# Editing a minibinder against ribosomal protein bL25

An aspartate, with a glutamate next to it, marked the beta-sheet face of the target, large ribosomal subunit protein bL25 from Bacteriovoracales. A 69-residue minibinder lay across this face and reached a nearby loop and helix. All structures and binding effects here were computed, not measured, and may be mistaken.

Target sequence: MDTINVTERETTLTPKELRMARGKNQIPAAIYGKSVESKSIFIKAPIKHVESWKRGKHFKVKIDGQTMRATVDEVQRDPVKRTPLHVSLHAVSGDEEMKVEVPITLKGHAKGQKQGGVTTQTKKFILLKGQFRDLPEELEVDISNLDVNEHIEIKDLSLPKGVETLEDNPNQNVIVCSFSNVSLETNTEQVMPEETETTASPADEIAS

Starting binder: PKYIIKHIDNAKEFLGKEFSSLLEIERFLRSKGIKIVVNNYYESRGEKWLYLQAETDKAAYLMHVKIEN

A model of the two together, with the target as the first chain:
């Protein structure tokens, strides 16, 4: 879960001052919630990061040394430039039930890697439902015992108490350890990540 | 439908005012010399909302209006 910096803002700013603030990566916003008095704030984040925000994105909001949790209700955008004009944030109470995508983080090194296997994470996020106070920022998965030709499925994941997955298929793979896939045709051989093939930037070779 | 101002910059005396439409909001603001320059309807968490940015030369009014039936 990301943490964003915000500051309370003067509500007496002129239209020009608001435009200048946006140019300095201070995006006007309001945060409100069930039992929280609404506040006018600036979000201190690069505009390009805010451009990627979608309704339901959640993060920690740090204001005046206190941290609260919030979700994006909407990003109001310029109709021509599509740049963010304003953000509506909902301050989430711990007892609100939510659906969030939580990143899956791997811990350790698979046994199969010592045997020449390759560990591939096939699912990077898991959709979880629960009360916000119960939802984890990340789901850590220990892969130390994962051997070659073994996998970890969604059903194998240890979920925090009070949290359930909304994924359709509990047998879906999250991580797989296998030998390199030589059964595909040779011209589609996996270009290994070490990039000795010099194909890392074909656009640079051709288009530049 | 009922349009209720739940948050507004600059004009806290408008908090809680109720209207029946965006047109009524616009007429009210215009009577105060305030022009709406951005409006955005959205729905989140099962709630219907209207964001408004209204302005004079010297002030901006960023407001959030909840829409209820």
């Amino acid at each position: 879960m990301d943490t964003i910096n915000v500051t309370e803002r003067e509500t007496t700013l002129t239209p020009k001052e608001l435009r200048m603030a946006r140019g300095k990566n201070q995006i006007p916003a309001a945060i409100y919630g069930k039992s929280v008095e609404s506040k006018s704030i600036f979000i201190k984040a690069p505009i390009k990061h805010v451009e990627s925000w979608k309704r339901g994105k959640h993060f920690k909001v740090k204001i005046d040394g206190q941290t609260m949790r919030a979700t994006v209700d909407e990003v109001q955008r310029d109709p021509v430039k599509r740049t963010p004009l304003h953000v509506s944030l909902h301050a989430v109470s711990g007892d609100e039930e939510m659906k969030v995508e939580v990143p899956i983080t791997l811990k350790g090194h698979a046994k199969g890697q010592k045997q020449g296997g390759v560990t591939t994470q096939t699912k990077k996020f898991i959709l979880l439902k629960g009360q916000f106070r119960d939802l984890p920022e990340e789901l850590e998965v220990d892969i130390s015992n994962l051997d070659v030709n073994e996998h970890i499925e969604i059903k194998d994941l240890s979920l925090p108490k009070g949290v359930e997955t909304l994924e359709d298929n509990p047998n879906q793979n999250v991580i797989v350890c296998s030998f390199s896939n030589v059964s595909l045709e040779t011209n589609t051989e996996q270009v290994m990540p070490e990039e000795t093939e010099t194909t890392a930037s074909p656009a640079d070779e051709i288009a530049s | 439908p009922k349009y209720i101002i739940k948050h507004i910059d600059n004009a806290k005396e408008f908090l809680g005012k109720e209207f029946s439409s965006l047109l009524e909001i616009e007429r009210f603001l215009r009577s105060k010399g305030i022009k709406i320059v951005v409006n955005n309807y959205y729905e989140s968490r099962g709630e219907k909302w209207l964001y408004l940015q209204a302005e004079t030369d010297k002030a901006a009014y960023l407001m959030h209006v909840k829409i209820e039936n």

Each step edited the parent sequence, meaning the best design so far, and was compared with it.

## The loops and the central strands

Step 1 changed binder aspartate 9 to tyrosine and tyrosine 51 to threonine. The variant was predicted to associate far less readily than the parent sequence. Asp9, in a loop, had formed a salt bridge with target Arg9 and a hydrogen bond to target Ser40, while Tyr51, on the fourth strand, had rested against target Gln76 and His86. Losing the charge or the ring could have mattered, but no reliable pose emerged to tell which.

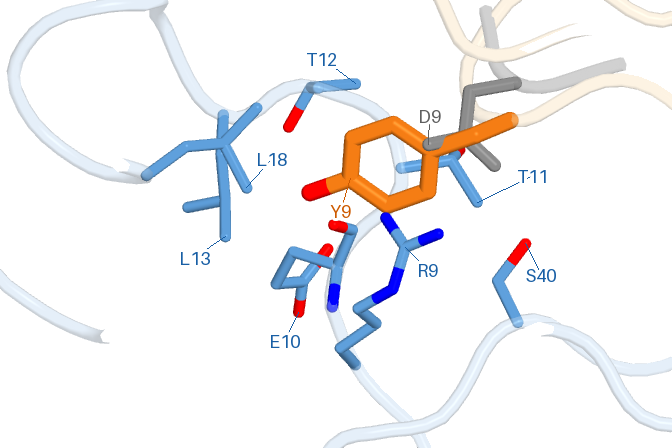
Aspartate 9 to tyrosine, overlaid on the parent pose near target Arg9, Thr11 and Ser40, with the old side chain gray, the new one orange and target residues blue. Only one of the repeated predictions is pictured each time, with dashes for its possible hydrogen bonds; the description keeps to bonds found in a majority of the models.

Step 2 changed asparagine 10 to glutamine and arginine 45 to tyrosine, both in binder loops. Against the parent sequence, the variant lost heavily on predicted affinity. Asn10 had hydrogen-bonded to the backbone of target Thr11, and Arg45 had paired with target Asp73 and leaned on target His90. Tyrosine could not supply that salt bridge, though the new complex was too uncertain to inspect.

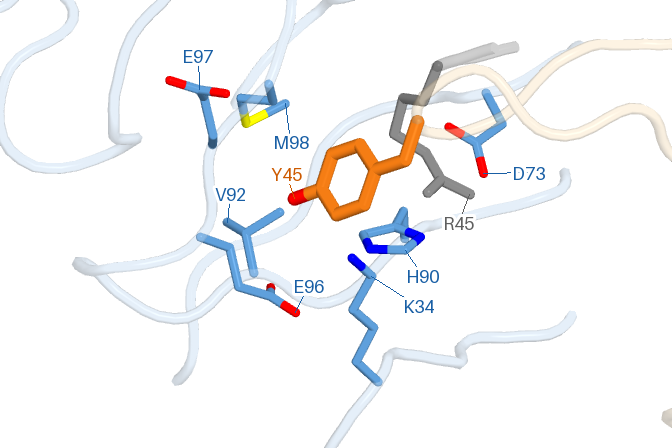
Arginine 45 to tyrosine, near target Asp73, His90 and Glu96.

Step 3 changed binder valine 38 to leucine and tyrosine 51 to phenylalanine. The pair amounted to a predicted upgrade to binding and was carried forward. On the third strand, Val38 had touched target Leu85, whereas the longer Leu38 met target Pro79. Phe51 kept the packing on target Gln76 and His86, suggesting that the hydroxyl was dispensable. Binder Leu62 and His64 shed some packing, so the contacts did not fully explain the gain.

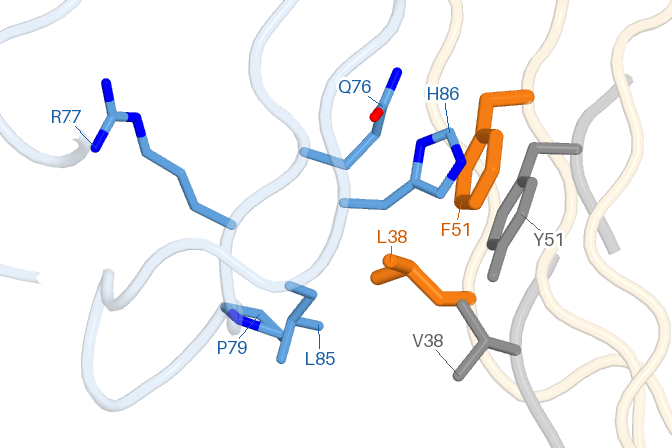
Tyrosine 51 to phenylalanine and valine 38 to leucine, with target Gln76, Pro79, Leu85 and His86.

Step 4 shortened two binder strand residues, glutamate 43 to aspartate and glutamine 53 to asparagine. The modelled complex bound less tightly than that of the parent sequence. Glu43 had only grazed target Arg55, and Asp43 held no lasting contact; position 53 stayed marginal near target Leu85. Binder Asn10 and Tyr42 lost hydrogen bonds to target Thr11 and Tyr32, respectively. Other contacts formed, so the cost may have come from a shift in seating.

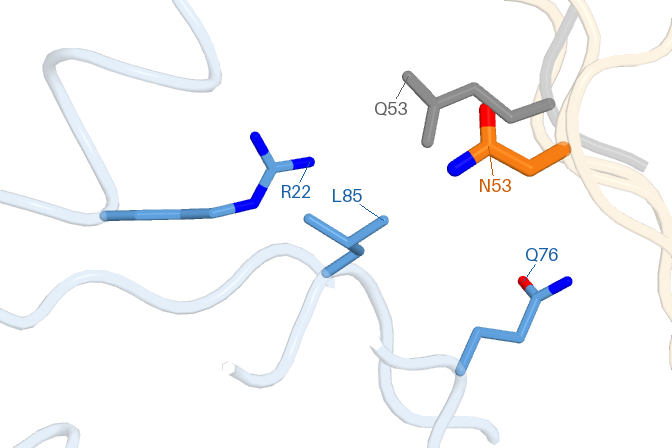
Glutamine 53 to asparagine, near target Arg22, Gln76 and Leu85.

## Charged and polar positions around the sheet

Step 5 changed binder aspartate 9 to tyrosine and arginine 45 to glutamate. The call was that predicted binding went sharply down. The edits removed the charges that had paired with target Arg9 and Asp73, and Glu45 would have brought one acid toward another. Repulsion was plausible, but there was no dependable pose in which to check it.

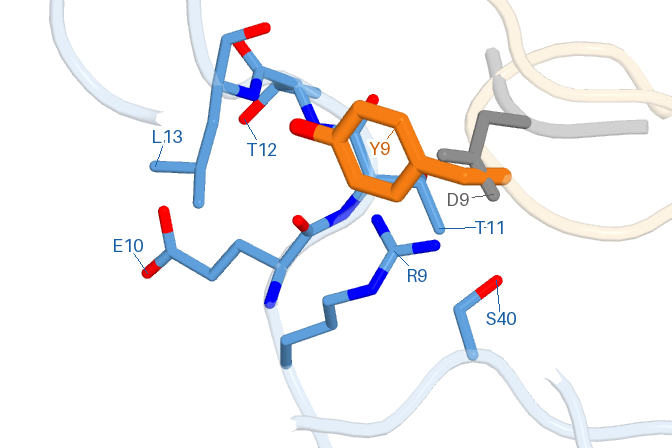
Aspartate 9 to tyrosine, overlaid on the parent pose beside target Arg9, Thr11 and Ser40.

Step 6 changed binder glutamate 43 to methionine and glutamate 55 to lysine. The variant's predicted grip on the target loosened greatly, and its placement was unresolved. Glu43 had brushed target Arg55, while Glu55, on the fourth strand, had packed on Pro15 in the target's helix. Making the binder more positive near a basic patch may have hurt.

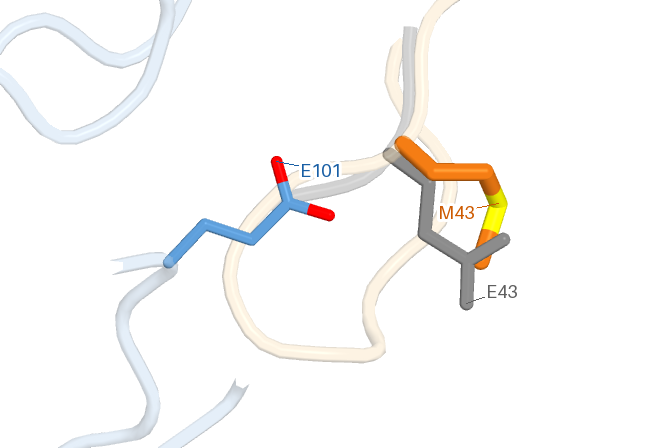
Glutamate 43 to methionine, shown with target Glu101.

Step 7 changed binder glutamate 43 to methionine and glutamine 53 to arginine. This variant was expected to associate much less readily than the parent sequence. Gln53 had lain close to target Arg22, an unpromising neighbour for another arginine. With no trustworthy pose, and Met43 shared with the previous step, neither edit could be singled out.

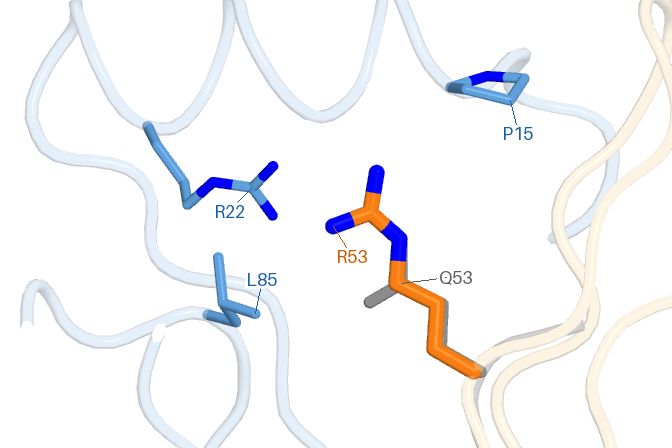
Glutamine 53 to arginine, near target Pro15, Arg22 and Leu85.

Step 8 changed binder asparagine 10 to glutamine and serine 44 to alanine. Against the parent sequence, the variant roughly tied on predicted affinity and was not adopted. Gln10 preserved the hydrogen bond to the backbone of target Thr11. Ala44, on the third strand, still packed on target Asp73 but lacked serine's hydrogen bond to it. New backbone hydrogen bonds from binder Asp9 and Ala60 to target Thr11 and Leu13 may have compensated.

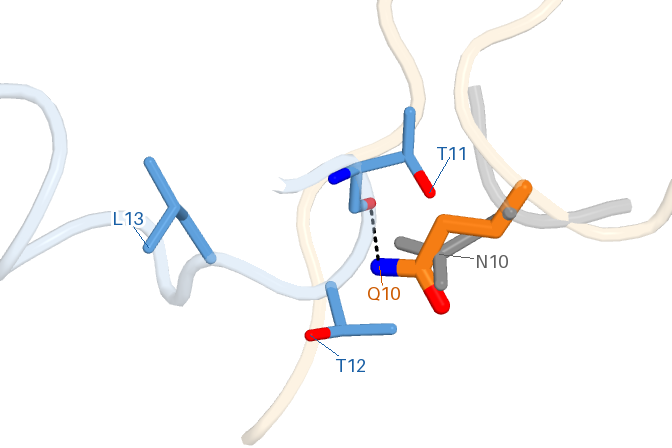
Asparagine 10 to glutamine, beside target Thr11, Thr12 and Leu13.

## The acidic patch and the flanking arginines

Step 9 changed binder lysine 6 to threonine and tyrosine 42 to histidine. Together they counted as an upgrade to predicted binding, and the variant became the parent sequence. Position 6, on the first strand, only skimmed target Ser38 before and after. Tyr42, on the third strand, had hydrogen-bonded to target Tyr32 and packed on Asp73 and Glu74. The smaller His42 hydrogen-bonded to both the side chain and backbone of target Asp73, while binder Ser44 let go of it. A compact donor seemed to suit this acid, although the edit was not isolated.

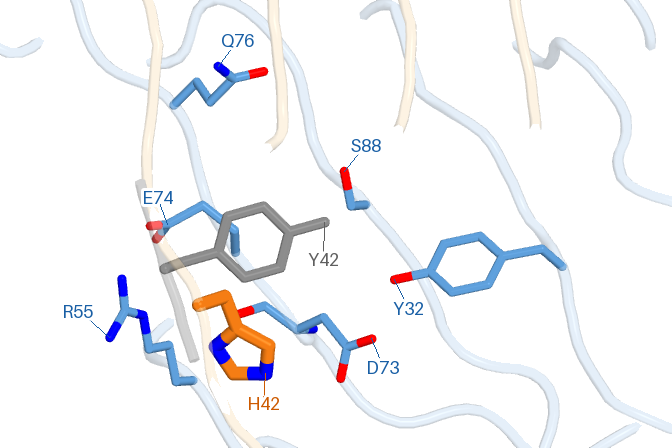
Tyrosine 42 to histidine, among target Tyr32, Asp73, Glu74 and Ser88.

Step 10 changed alanine 11 to serine and arginine 45 to tyrosine, in the binder's loops. The complex was predicted to bind less tightly than with the parent sequence. Position 11 made no sustained target contact in either form. Tyr45 traded the salt bridge to target Asp73 for a hydrogen bond to target Thr71, and binder His42 also lost a hydrogen bond to Asp73. A weaker hold on that aspartate was a likely cause.

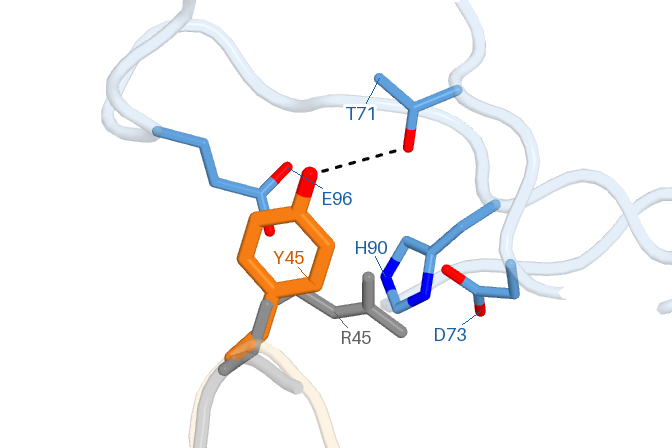
Arginine 45 to tyrosine, with target Thr71, Asp73 and His90.

Step 11 changed binder aspartate 9 to glutamate and glutamine 53 to glutamate. Here the computed verdict was that binding fell steeply. Glu9 kept its links to target Arg9 and Ser40 but no longer packed on Thr11. Gln53, which in this parent hydrogen-bonded to target Gln76, gave way to an acid that paired with target Arg22. Binder Asn40 lost its hydrogen bonds to target Glu74 and Gln76. The added salt bridge apparently did not repay these losses.

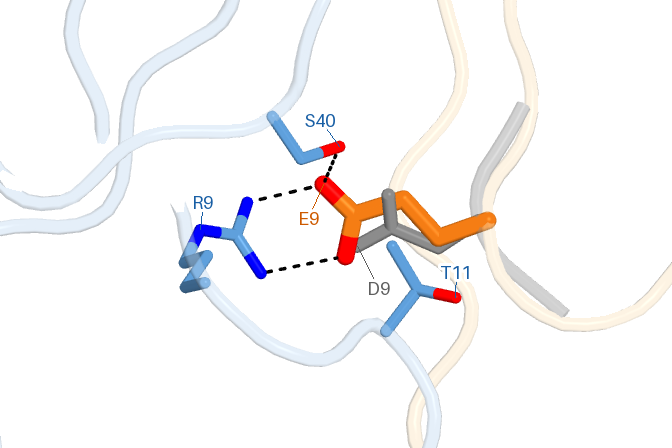
Aspartate 9 to glutamate, beside target Arg9, Thr11 and Ser40.

Step 12 returned binder histidine 42 to tyrosine and changed glutamine 53 to glutamate. The modelled grip on the target loosened. Tyr42 hydrogen-bonded to target Tyr32 and Ser88 instead of Asp73. Glu53 again left target Gln76 for Arg22, and binder Asn40 again lost target Glu74. The milder loss than in step 11 hinted that Glu9 had carried a cost of its own.

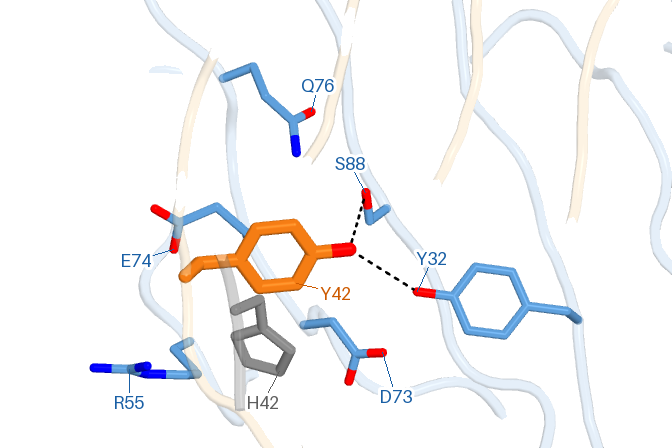
Histidine 42 to tyrosine, with target Tyr32, Asp73, Glu74 and Ser88.

Step 13 changed binder arginine 45 to tyrosine and lysine 58 to glutamate. The variant was computed to associate less readily than the parent sequence. Loop position 58 stayed on the fringe of target Thr14 and Pro15. Tyr45 left target Asp73 and His90, packed along Glu97 to Lys99 and against Lys129, and hydrogen-bonded to the target backbone there. This broader contact seemed not to replace the charge pair.

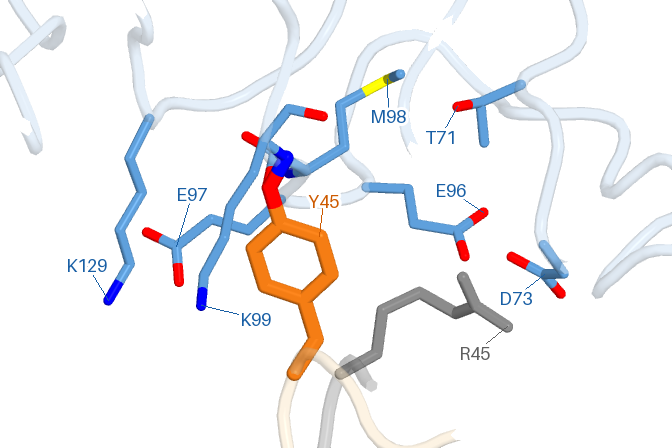
Arginine 45 to tyrosine, near target Asp73, Glu97, Met98, Lys99 and Lys129.

Step 14 changed binder aspartate 9 to glutamate and arginine 45 to tyrosine. Against the parent sequence, the variant lost badly on expected affinity. The edits altered the partners of target Arg9 and Asp73 at once, and no convincing pose was found. The loss exceeded those in steps 10 and 13, again casting suspicion on the longer acid at position 9.

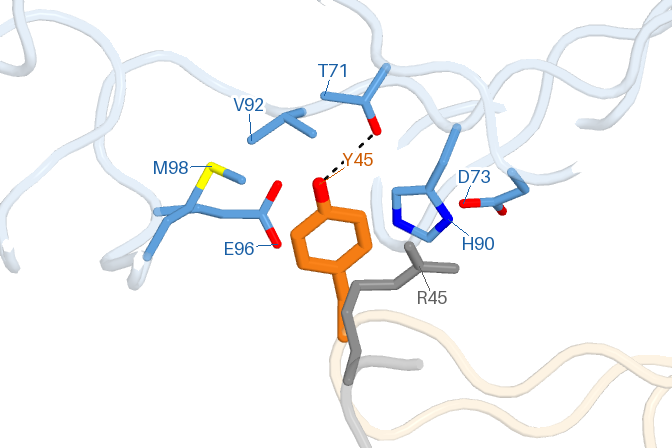
Arginine 45 to tyrosine, shown with target Thr71, Asp73, His90 and Met98.

Step 15 changed binder histidine 42 to tryptophan and arginine 45 to tyrosine. The pair was about neutral for predicted binding, and the parent sequence stayed. Trp42 lacked histidine's hydrogen bonds but spread over target Asp73, Glu74 and Ser88. Tyr45 hydrogen-bonded to target Thr71 and packed on His90 and Val100, while binder Ser44 regained its hydrogen bond to target Asp73. Aromatic packing may have offset the missing salt bridge, so Arg45 was not indispensable.

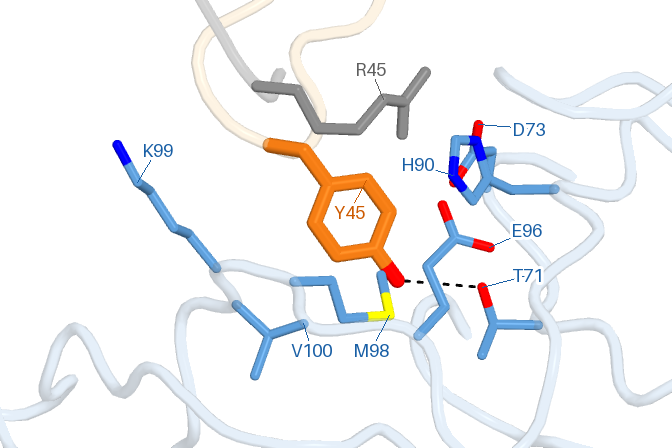
Arginine 45 to tyrosine, among target Thr71, Asp73, His90 and Val100.

## The binder's fifth strand and its surroundings

Step 16 changed binder leucine 52 to isoleucine and alanine 60 to lysine. The complex was predicted to bind far less tightly than with the parent sequence, and its geometry remained uncertain. Leu52, on the fourth strand, had scarcely reached target Gln76. Ala60, on the fifth, had sat against target Pro15, where a long, positive side chain might have crowded a helix already bearing Lys16 and Arg19.

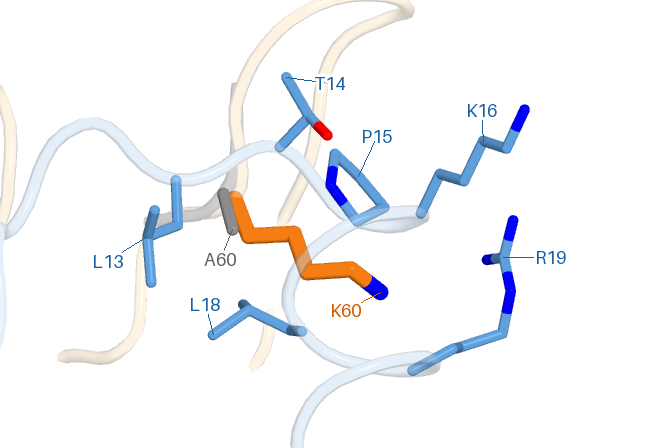
Alanine 60 to lysine, overlaid on the parent pose near target Pro15, Lys16, Leu18 and Arg19.

Step 17 changed binder asparagine 10 to glutamate and leucine 62 to phenylalanine. The prediction had binding down by a wide margin. Glu10 still hydrogen-bonded to target Thr11, though no longer to its backbone, and Phe62 packed on target His86 as leucine had. Binder His7, however, lost its hold on target Lys39 and Ser40. Either larger side chain might have displaced the first strand.

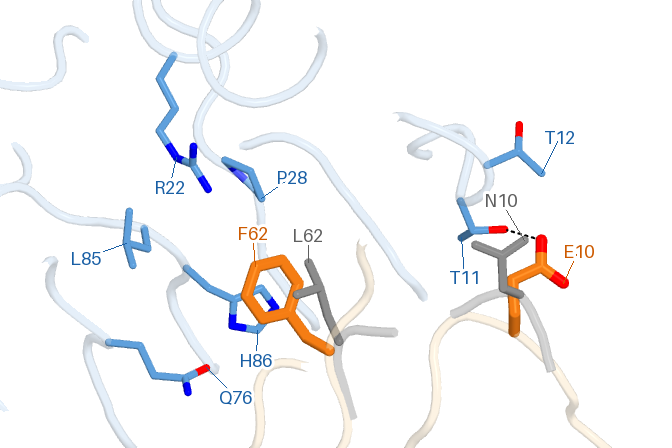
Leucine 62 to phenylalanine and asparagine 10 to glutamate, with target Thr11, Pro28, Leu85 and His86.

## What this target wants

The best design came from step 9. It carried lysine 6 to threonine, valine 38 to leucine, tyrosine 42 to histidine and tyrosine 51 to phenylalanine. Its interface was modelled with confidence, and it was predicted to bind far better than the starting design.

Final binder: PKYIITHIDNAKEFLGKEFSSLLEIERFLRSKGIKIVLNNYHESRGEKWLFLQAETDKAAYLMHVKIEN

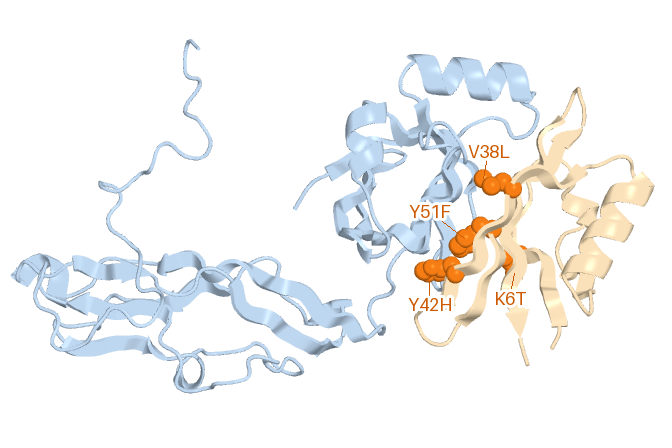
The final complex, with the target pale blue, the binder pale orange and the side chains that differ from the start as orange spheres.

At the centre, the predictions favored a donor and a positive charge facing target Asp73, supplied by binder His42 and Arg45, with tryptophan and tyrosine together a comparable alternative. Beside them, they favored neutral amides at binder positions 40 and 53 for target Gln76, and an aromatic ring at 51, which finally lay on target Asp73, Glu74 and Ser88.

At the edge, the favored binder kept His7 against target Ser38 and Ser40, a short acid at 9 for target Arg9, and an amide at 10 for the backbone of target Thr11. Binder Ala60 stayed small against target Pro15 and Leu62 met target His86. Binder Trp49 and His64, never edited, covered target Tyr32.

Because edits came in pairs, the cautions were inferences. The predictions argued against replacing binder Asp9, Glu43 or Gln53, putting lysine near the target's helix, combining Glu10 with Phe62, or giving up Arg45 without compensating packing.